# Reshaping a helical minibinder against a beta-propeller protein

The starting design was a 74-residue minibinder that lay with two helices across a loop-rich surface of its target, a PQQ-binding-like beta-propeller repeat protein from Lactobacillus helveticus. Every structure and outcome described here was computed, and none was checked by experiment.

Target sequence: MYIYASNNDKIFKISAQNGKIVWQRKVNGNVHRHTVIADSQAVYYTTLKGEFGSLKLKNGTVNWKVNIEEGIITPPTVINGSLLIIGDSSIYVVDKKEGLIYQKIPTGHSPYSAATIFRNRVFLGAGEPPINGLLFCFEFNQGVNNNLEISQDFYVGNTLNSKKL

Starting binder sequence: GLGVPKEIAEPLIPIVDKILKALDKLFDKVMKIVNKLKDKDPKNADKIFDEGLKIAMVIFKPKRIMRNLKAALQ

Modelled complex:
Amino acid sequence: MYIYASNNDKIFKISAQNGKIVWQRKVNGNVHRHTVIADSQAVYYTTLKGEFGSLKLKNGTVNWKVNIEEGIITPPTVINGSLLIIGDSSIYVVDKKEGLIYQKIPTGHSPYSAATIFRNRVFLGAGEPPINGLLFCFEFNQGVNNNLEISQDFYVGNTLNSKKL
Amino acid sequence: GLGVPKEIAEPLIPIVDKILKALDKLFDKVMKIVNKLKDKDPKNADKIFDEGLKIAMVIFKPKRIMRNLKAALQ
């Protein structure tokens, strides 16, 4: 049993049995302490400077990495064959095998929470710190090869105006 | 866009790039300080990071504004 953790600009795989570091990987920018996610296939991460990527489970070598011009303070969300990456201005839908960005949906606001998934919807708290937050809700569908496609229609809960999906 | 003529927009782009670079350096400096303070006080590392991140996130808005301005000039 392994734990995946971060400190500063490093990602660690740690044995839960003895606490020893199995591997570590330096990445571009700080990794928020909860922005490292693993599934059965890889370790996925985001950095505050806008790097996101995939590392091999066994040895932490890079499968792929991508840099965007936006800061990222939330973990990637794995949804089937896709990653949802929440930047400081946009949402990115990414193929998790090769790191290809399929969609970029401008939100115009910085997120302050990870995306929450319920059924076919993504909920996102965003805003301009330290000001009032916004709640976005996006609908998504399953596309070809299990990839997600997000509708650009959304609700903004902090205003009296809402946009129907 | 702004509909700015190329002769006006082209000299402005390097200025916007300088501002973006300065904002990146400021972000890096804030995070270096945060990392040093975290490393000195592991007991409070989560609190130190959270407060420092709030400060660093203030930089995201002017960066977004400058990115949008750069796109409009092109």

On the binder's first helix, Phe27 rested against target Leu48 and Lys49, and Asp28 formed a salt bridge with that lysine. Binder Met31, Asn35, Lys38 and Asp39 continued along a polar patch formed by target Asn7, Asn8 and Asn30.

On the second helix, Asp46 and Asp50 paired with target Arg33, while Phe49, Leu53, Met57 and Phe60 covered a stretch including target His32, Leu48 and Ile73. Binder Arg64 and Arg67 reached acidic loops, forming salt bridges with target Glu128 and Asp88, respectively.

Each variant made one swap in the incumbent, the best design up to that point, and was compared with it.

## Variant 1: Lys38Arg

Lys38Arg, on the binder's first helix, came out behind in the prediction. The lysine had hydrogen-bonded to target Asn7 and Asn8. Arginine keeps the positive charge and can also donate hydrogen bonds, but this variant could not be placed reliably on the target, leaving the setback unexplained.

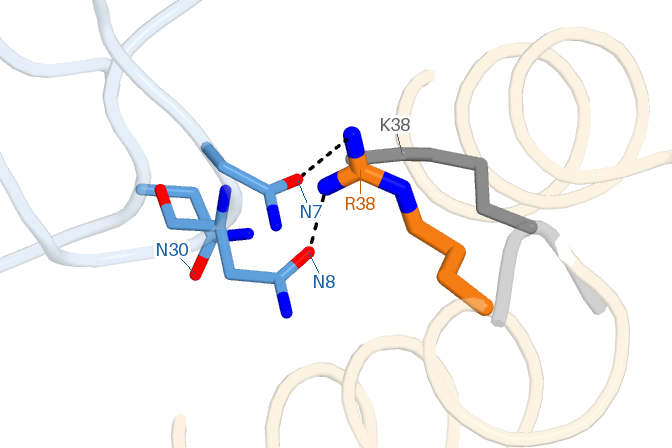
Binder Lys38Arg near target Asn7, Asn8 and Asn30, with the old side chain gray, the new one orange and target residues blue. Here and below, any dashes link polar atoms that lie close in one sampled model; some don't hold up in repeat predictions, and the text doesn't count them.

## Variant 2: Phe27Tyr

The first-helix swap Phe27Tyr was expected to hurt binding severely. Phenylalanine had lain against target Leu48 and Lys49, and tyrosine adds only a hydroxyl to that ring. The modelled complex was too uncertain to interpret, though a polar tip may fit poorly against the greasy leucine.

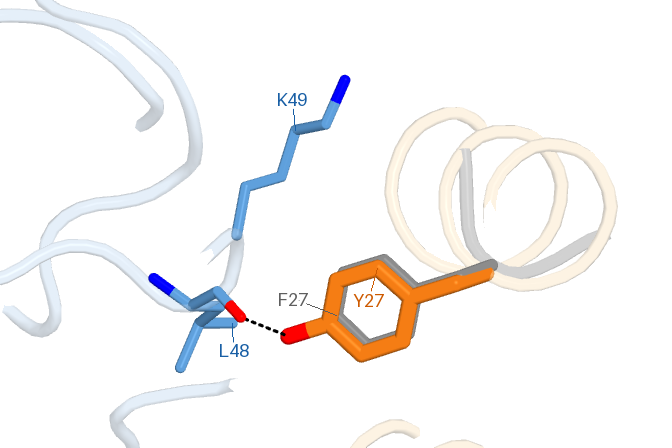
Binder Phe27Tyr beside target Leu48 and Lys49.

## Variant 3: Lys38Tyr

With Lys38Tyr, the binder fell behind in the prediction. A stiff, neutral ring replaced the flexible, charged chain that had bonded to target Asn7 and Asn8. No dependable arrangement emerged, but the ring was plausibly less able to adapt to those small polar partners.

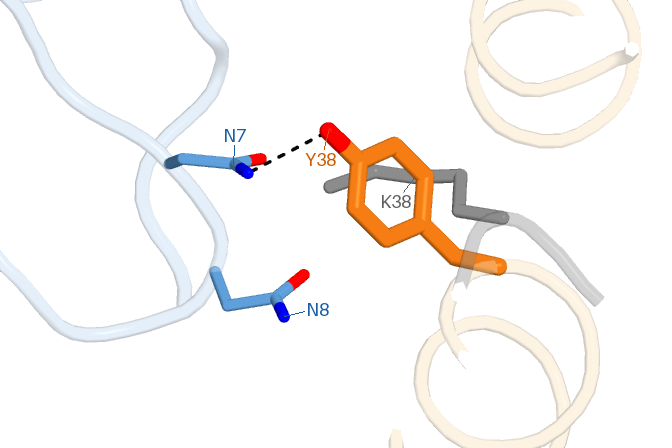
Binder Lys38Tyr beside target Asn7 and Asn8.

## Variant 4: Arg67Tyr

On the second helix, Arg67Tyr was expected to hurt. The arginine had run alongside target Glu69 and Glu70, hydrogen-bonded to Ser89 and the Glu69 backbone, and formed a salt bridge with Asp88. Tyrosine's placement was uncertain, but it offered no positive charge to this acidic site, a likely drawback.

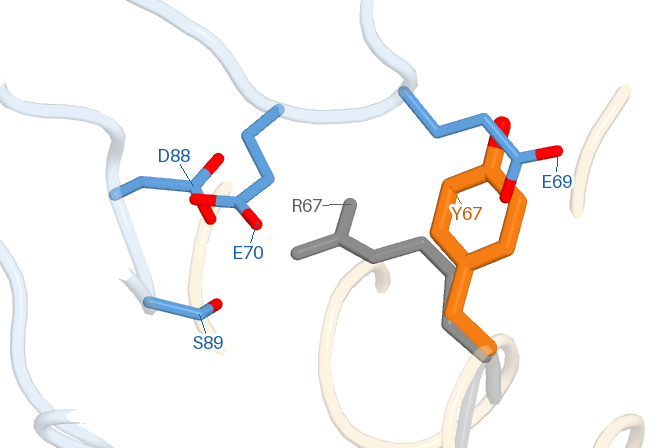
Binder Arg67Tyr, laid onto the earlier design's pose, with target Glu69, Glu70, Asp88 and Ser89.

## Variant 5: Arg67Asn

Arg67Asn came out far behind in the prediction, without a trustworthy model of the complex. Asparagine can donate hydrogen bonds, but it is short and neutral. It probably could not span from target Glu69 to Asp88 and Ser89 as arginine had, and it could form no salt bridge.

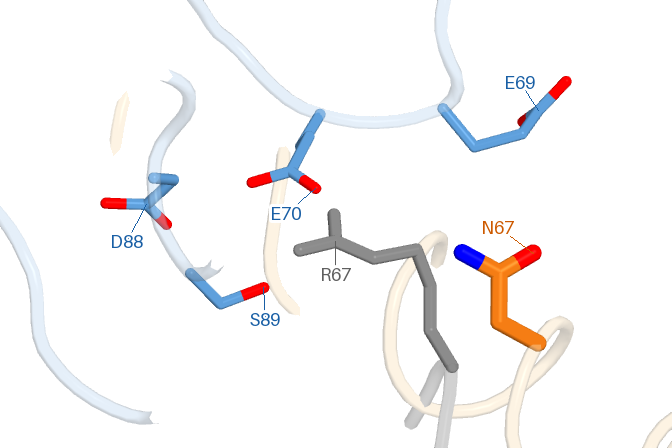
Binder Arg67Asn near target Glu69, Glu70, Asp88 and Ser89.

## Variant 6: Gly52Glu

Gly52Glu, in the second helix, came out ahead in the prediction and became the incumbent. Glycine had made no lasting contact with the target, whereas glutamate hydrogen-bonded to target Asn30 and leaned against Leu48. The gain may have come from filling an unused space, and from glutamate's greater tendency to form helices.

The surroundings shifted too. Binder Phe49 met target Arg33, and binder Leu53 met target His32. On the first helix, Met31 drew away from target Asn30 and Leu48, and Lys38 lost its bond to target Asn7.

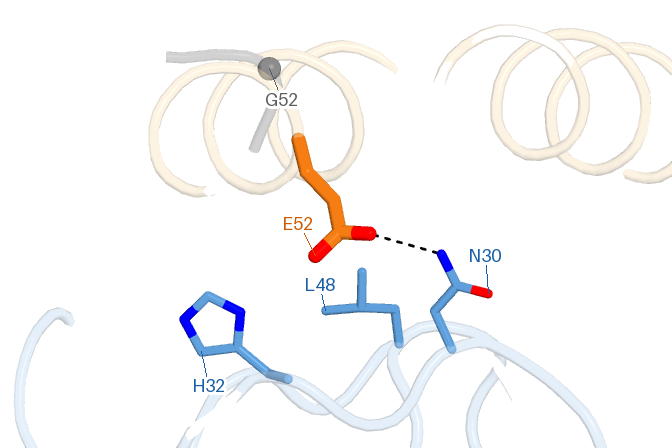
Binder Gly52Glu with target Asn30, His32 and Leu48.

## Variant 7: Lys38Arg

Made in the design carrying Glu52, Lys38Arg was expected to help, and it was kept. Lysine and arginine each hydrogen-bonded to target Asn8, so the contacts did not explain the gain. The same swap had come out behind in the starting design, a reminder that a substitution's predicted value can depend on the rest of the sequence.

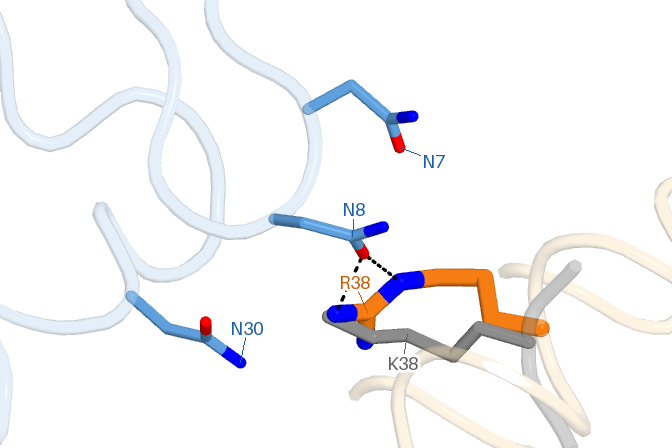
Binder Lys38Arg near target Asn7, Asn8 and Asn30.

## Variant 8: Arg67His

The prediction put Arg67His behind the incumbent. Histidine still touched and hydrogen-bonded to target Glu69, but lacked arginine's contacts with Glu70, Asp88 and Ser89. Binder Arg64 picked up a salt bridge to target Asp88, evidently without making up the loss. Like tyrosine and asparagine, the mostly neutral histidine seemed a poor substitute for a long, positive side chain.

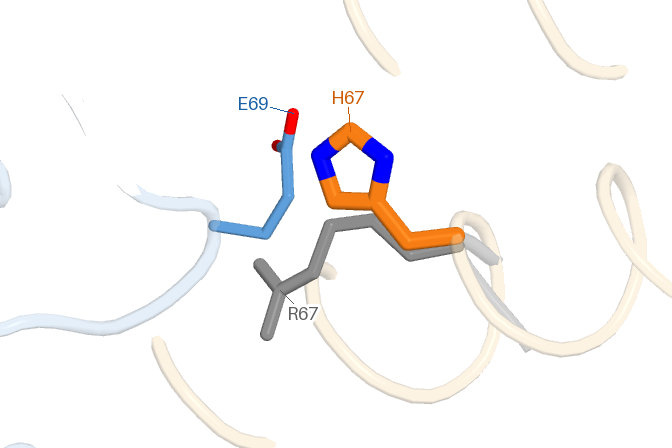
Binder Arg67His beside target Glu69, with the old binder laid onto the new pose.

## Variant 9: Met31Glu

Met31Glu, on the first helix, came out about level in the prediction and was not retained. Methionine had only grazed target Asn30 and Leu48. Glutamate nestled against target Gly29, Asn30 and Lys49, hydrogen-bonding to the Asn30 backbone and forming a salt bridge with Lys49.

Elsewhere, binder Arg64 gained a bond to the target Asp88 backbone, but binder Glu52 lost hold of target His32, and binder Asp46 lost a backbone hydrogen bond with target Arg33. The gains and losses may have cancelled.

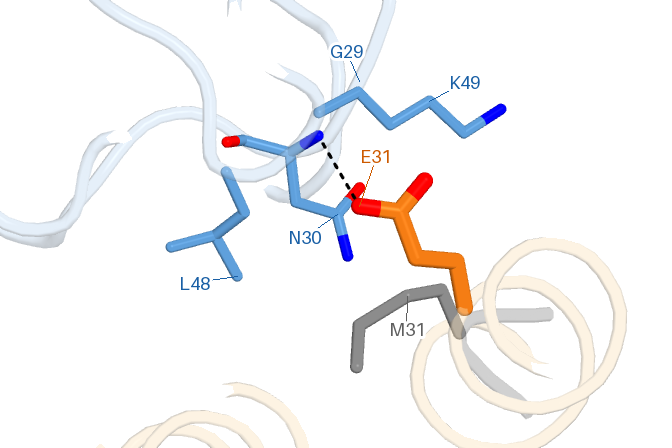
Binder Met31Glu with target Gly29, Asn30, Leu48 and Lys49.

## Variant 10: Ala56Phe

The second-helix swap Ala56Phe was expected to make little difference, and the incumbent stayed. Alanine had touched target Leu48, and the larger ring also reached Gly71 and Ile73. However, binder Phe60, a helical turn away, lost contact with target Ile73 and Asp88. The new ring apparently took over surface that its neighbor had already covered.

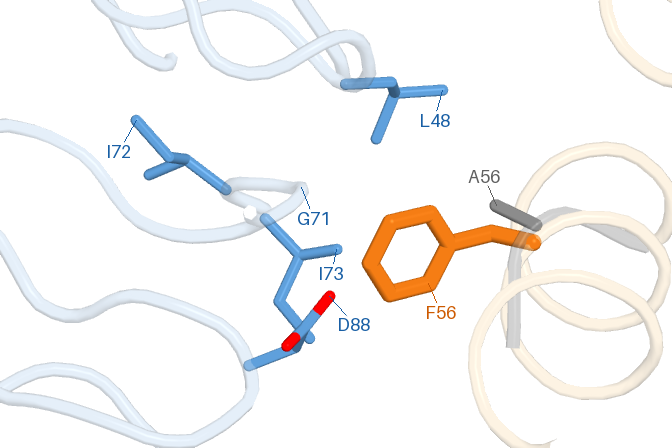
Binder Ala56Phe with target Leu48, Gly71, Ile72, Ile73 and Asp88.

## Variant 11: Glu52Met

Glu52Met was expected to hurt badly. In the incumbent, the glutamate hydrogen-bonded to target Asn30 and His32 while resting against His32 and Leu48. Methionine has similar reach but is a poor hydrogen-bond partner. Its position could not be established, yet the result suggested that filling this space was not enough.

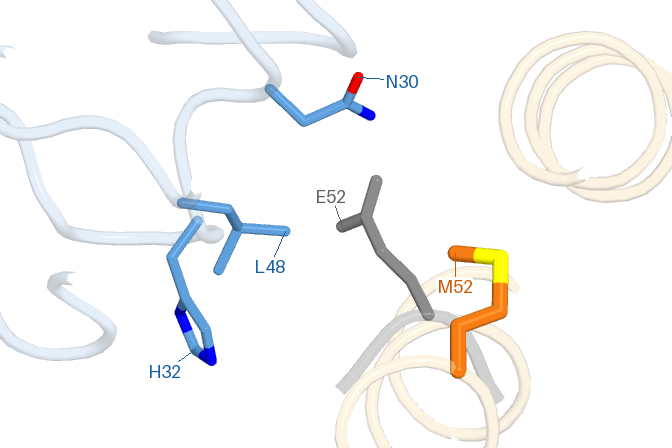
Binder Glu52Met near target Asn30, His32 and Leu48.

## Variant 12: Asn35Tyr

Asn35Tyr, on the first helix, dropped far behind in the prediction. Like asparagine, the tyrosine touched target Asn8 and hydrogen-bonded to Asn30. Around it, however, hydrogen bonds disappeared between binder Asp39 and target Asn8, binder Glu52 and target Asn30, and binder Asp46 and target Arg33.

Binder Arg38, Phe60 and Arg64 gained contacts with target Asn7, Leu48 and Glu128, respectively, but these seemed poor compensation. The bulky ring may have disturbed a closely fitted polar network.

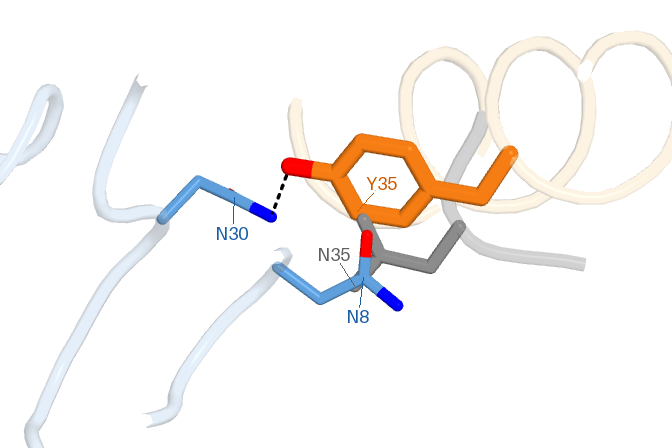
Binder Asn35Tyr with target Asn8 and Asn30.

## Variant 13: Glu52Lys

Reversing a charge with Glu52Lys left the binder far behind in the prediction. Lysine kept a hydrogen bond to target Asn30 and contact with Leu48, and it reached the target Val31 backbone, but it no longer engaged His32. Binder Asp46 also lost its backbone hydrogen bond with target Arg33, while binder Met31, Arg38 and Phe60 gained contacts.

Taken with methionine, this suggested that the site preferred a negatively charged hydrogen-bond acceptor, a sensible match for target His32 and the neighboring Arg33.

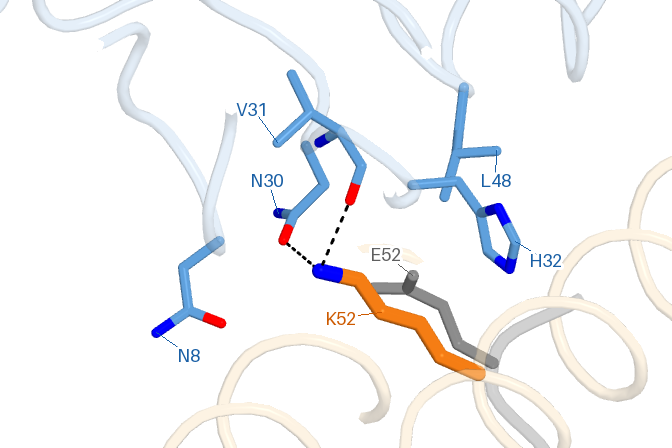
Binder Glu52Lys with target Asn8, Asn30, Val31, His32 and Leu48.

## Variant 14: Phe27Tyr

In the design carrying Arg38 and Glu52, Phe27Tyr was again expected to hurt severely. This time the contacts could be read: the ring stayed against target Lys49 but left Leu48. Binder Ala56 also lost that leucine, although Phe60 gained it, and binder Glu52 no longer rested against target His32. The hydroxyl may have shifted the ring off its hydrophobic partner and unsettled the neighboring residues.

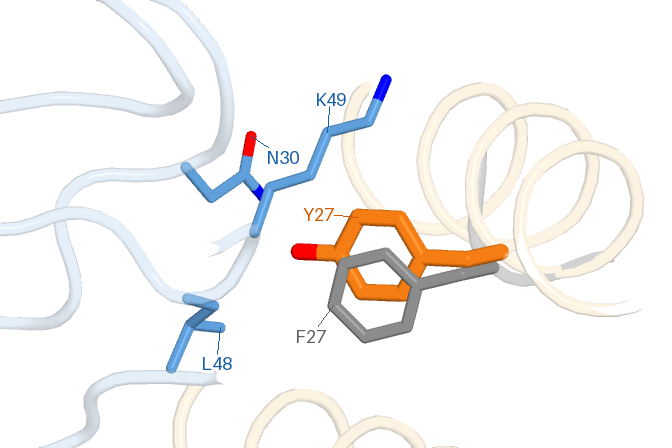
Binder Phe27Tyr with target Asn30, Leu48 and Lys49.

## Variant 15: Leu53Glu

Leu53Glu, on the second helix, moved ahead in the prediction and became the incumbent. Both side chains lay against target Ile73, so the local contacts offered no clear reason. Binder Met57 gained contact with target Ser110, and binder Arg64 bonded to the target Asp88 backbone. Meanwhile binder Ala56 left target Leu48, and binder Asp46 lost its backbone hydrogen bond with target Arg33. A small resettling of the helix may have contributed.

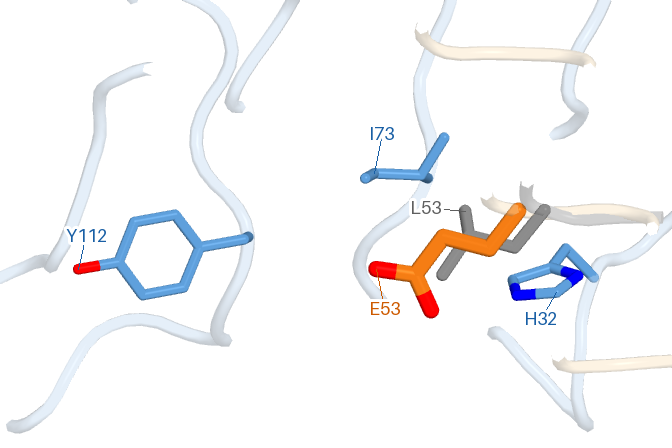
Binder Leu53Glu with target His32, Ile73 and Tyr112.

## Variant 16: Phe27Val

Phe27Val came out behind in the prediction. Valine merely brushed target Lys49 and missed Leu48, both of which phenylalanine had covered. Binder Met31 moved against target Gly29, Asn30 and Leu48, but did not restore the design's standing. Valine was probably too short, and, as with tyrosine, the setback accompanied a loss of contact between this position and the leucine.

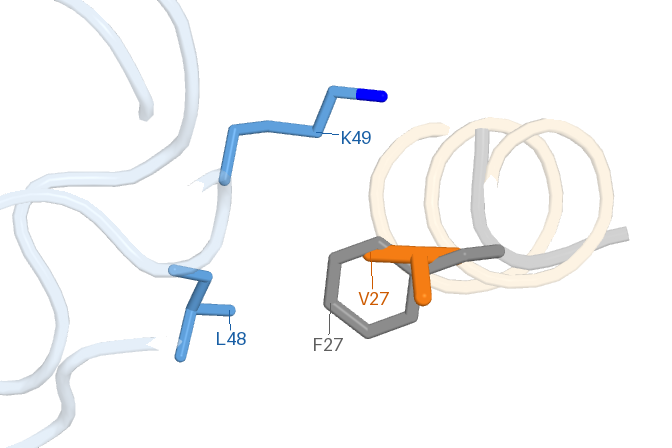
Binder Phe27Val near target Leu48 and Lys49.

## The resulting design

The best design overall was variant 15, which combined Gly52Glu, Lys38Arg and Leu53Glu. It came out far ahead of the start in the prediction, with a confidently modelled interface that also included a salt bridge from binder Lys61 to target Glu128.

Final binder sequence: GLGVPKEIAEPLIPIVDKILKALDKLFDKVMKIVNKLRDKDPKNADKIFDEEEKIAMVIFKPKRIMRNLKAALQ

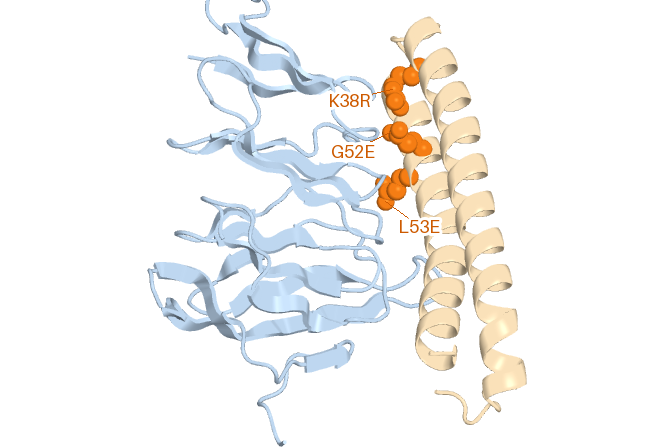
The whole final complex, with the target pale blue, the binder pale orange and the side chains that differ from the start as orange spheres.

## What this target wants from a binder

The predictions favored phenylalanine at binder position 27, against target Leu48 and Lys49, over both a hydroxylated ring and a small branched chain. At binder position 52 they favored glutamate, bonding to target Asn30 and His32, and strongly disfavored methionine and lysine. At binder position 67, facing target Glu69, Glu70 and Asp88, they preferred arginine's reach and charge to every replacement tried.

Opposite target Asn8 and Asn30, the predictions favored a compact asparagine at binder position 35 and, once Glu52 was present, arginine at 38. Tyrosine was disfavored at both. Glutamate was preferred to leucine at binder position 53, for unclear reasons, while extra contacts from positions 31 and 56 brought no net predicted gain.

Other parts of the modelled interface were never varied. Binder Asp28 paired with target Lys49, Asp46 and Asp50 with target Arg33, and Arg64 with target Glu128, while binder Phe49 and Phe60 covered target His32 and Ile73, respectively. Overall, the predictions favored matching the target's charges and keeping its Leu48 covered, while avoiding bulk that displaced contacts already in place.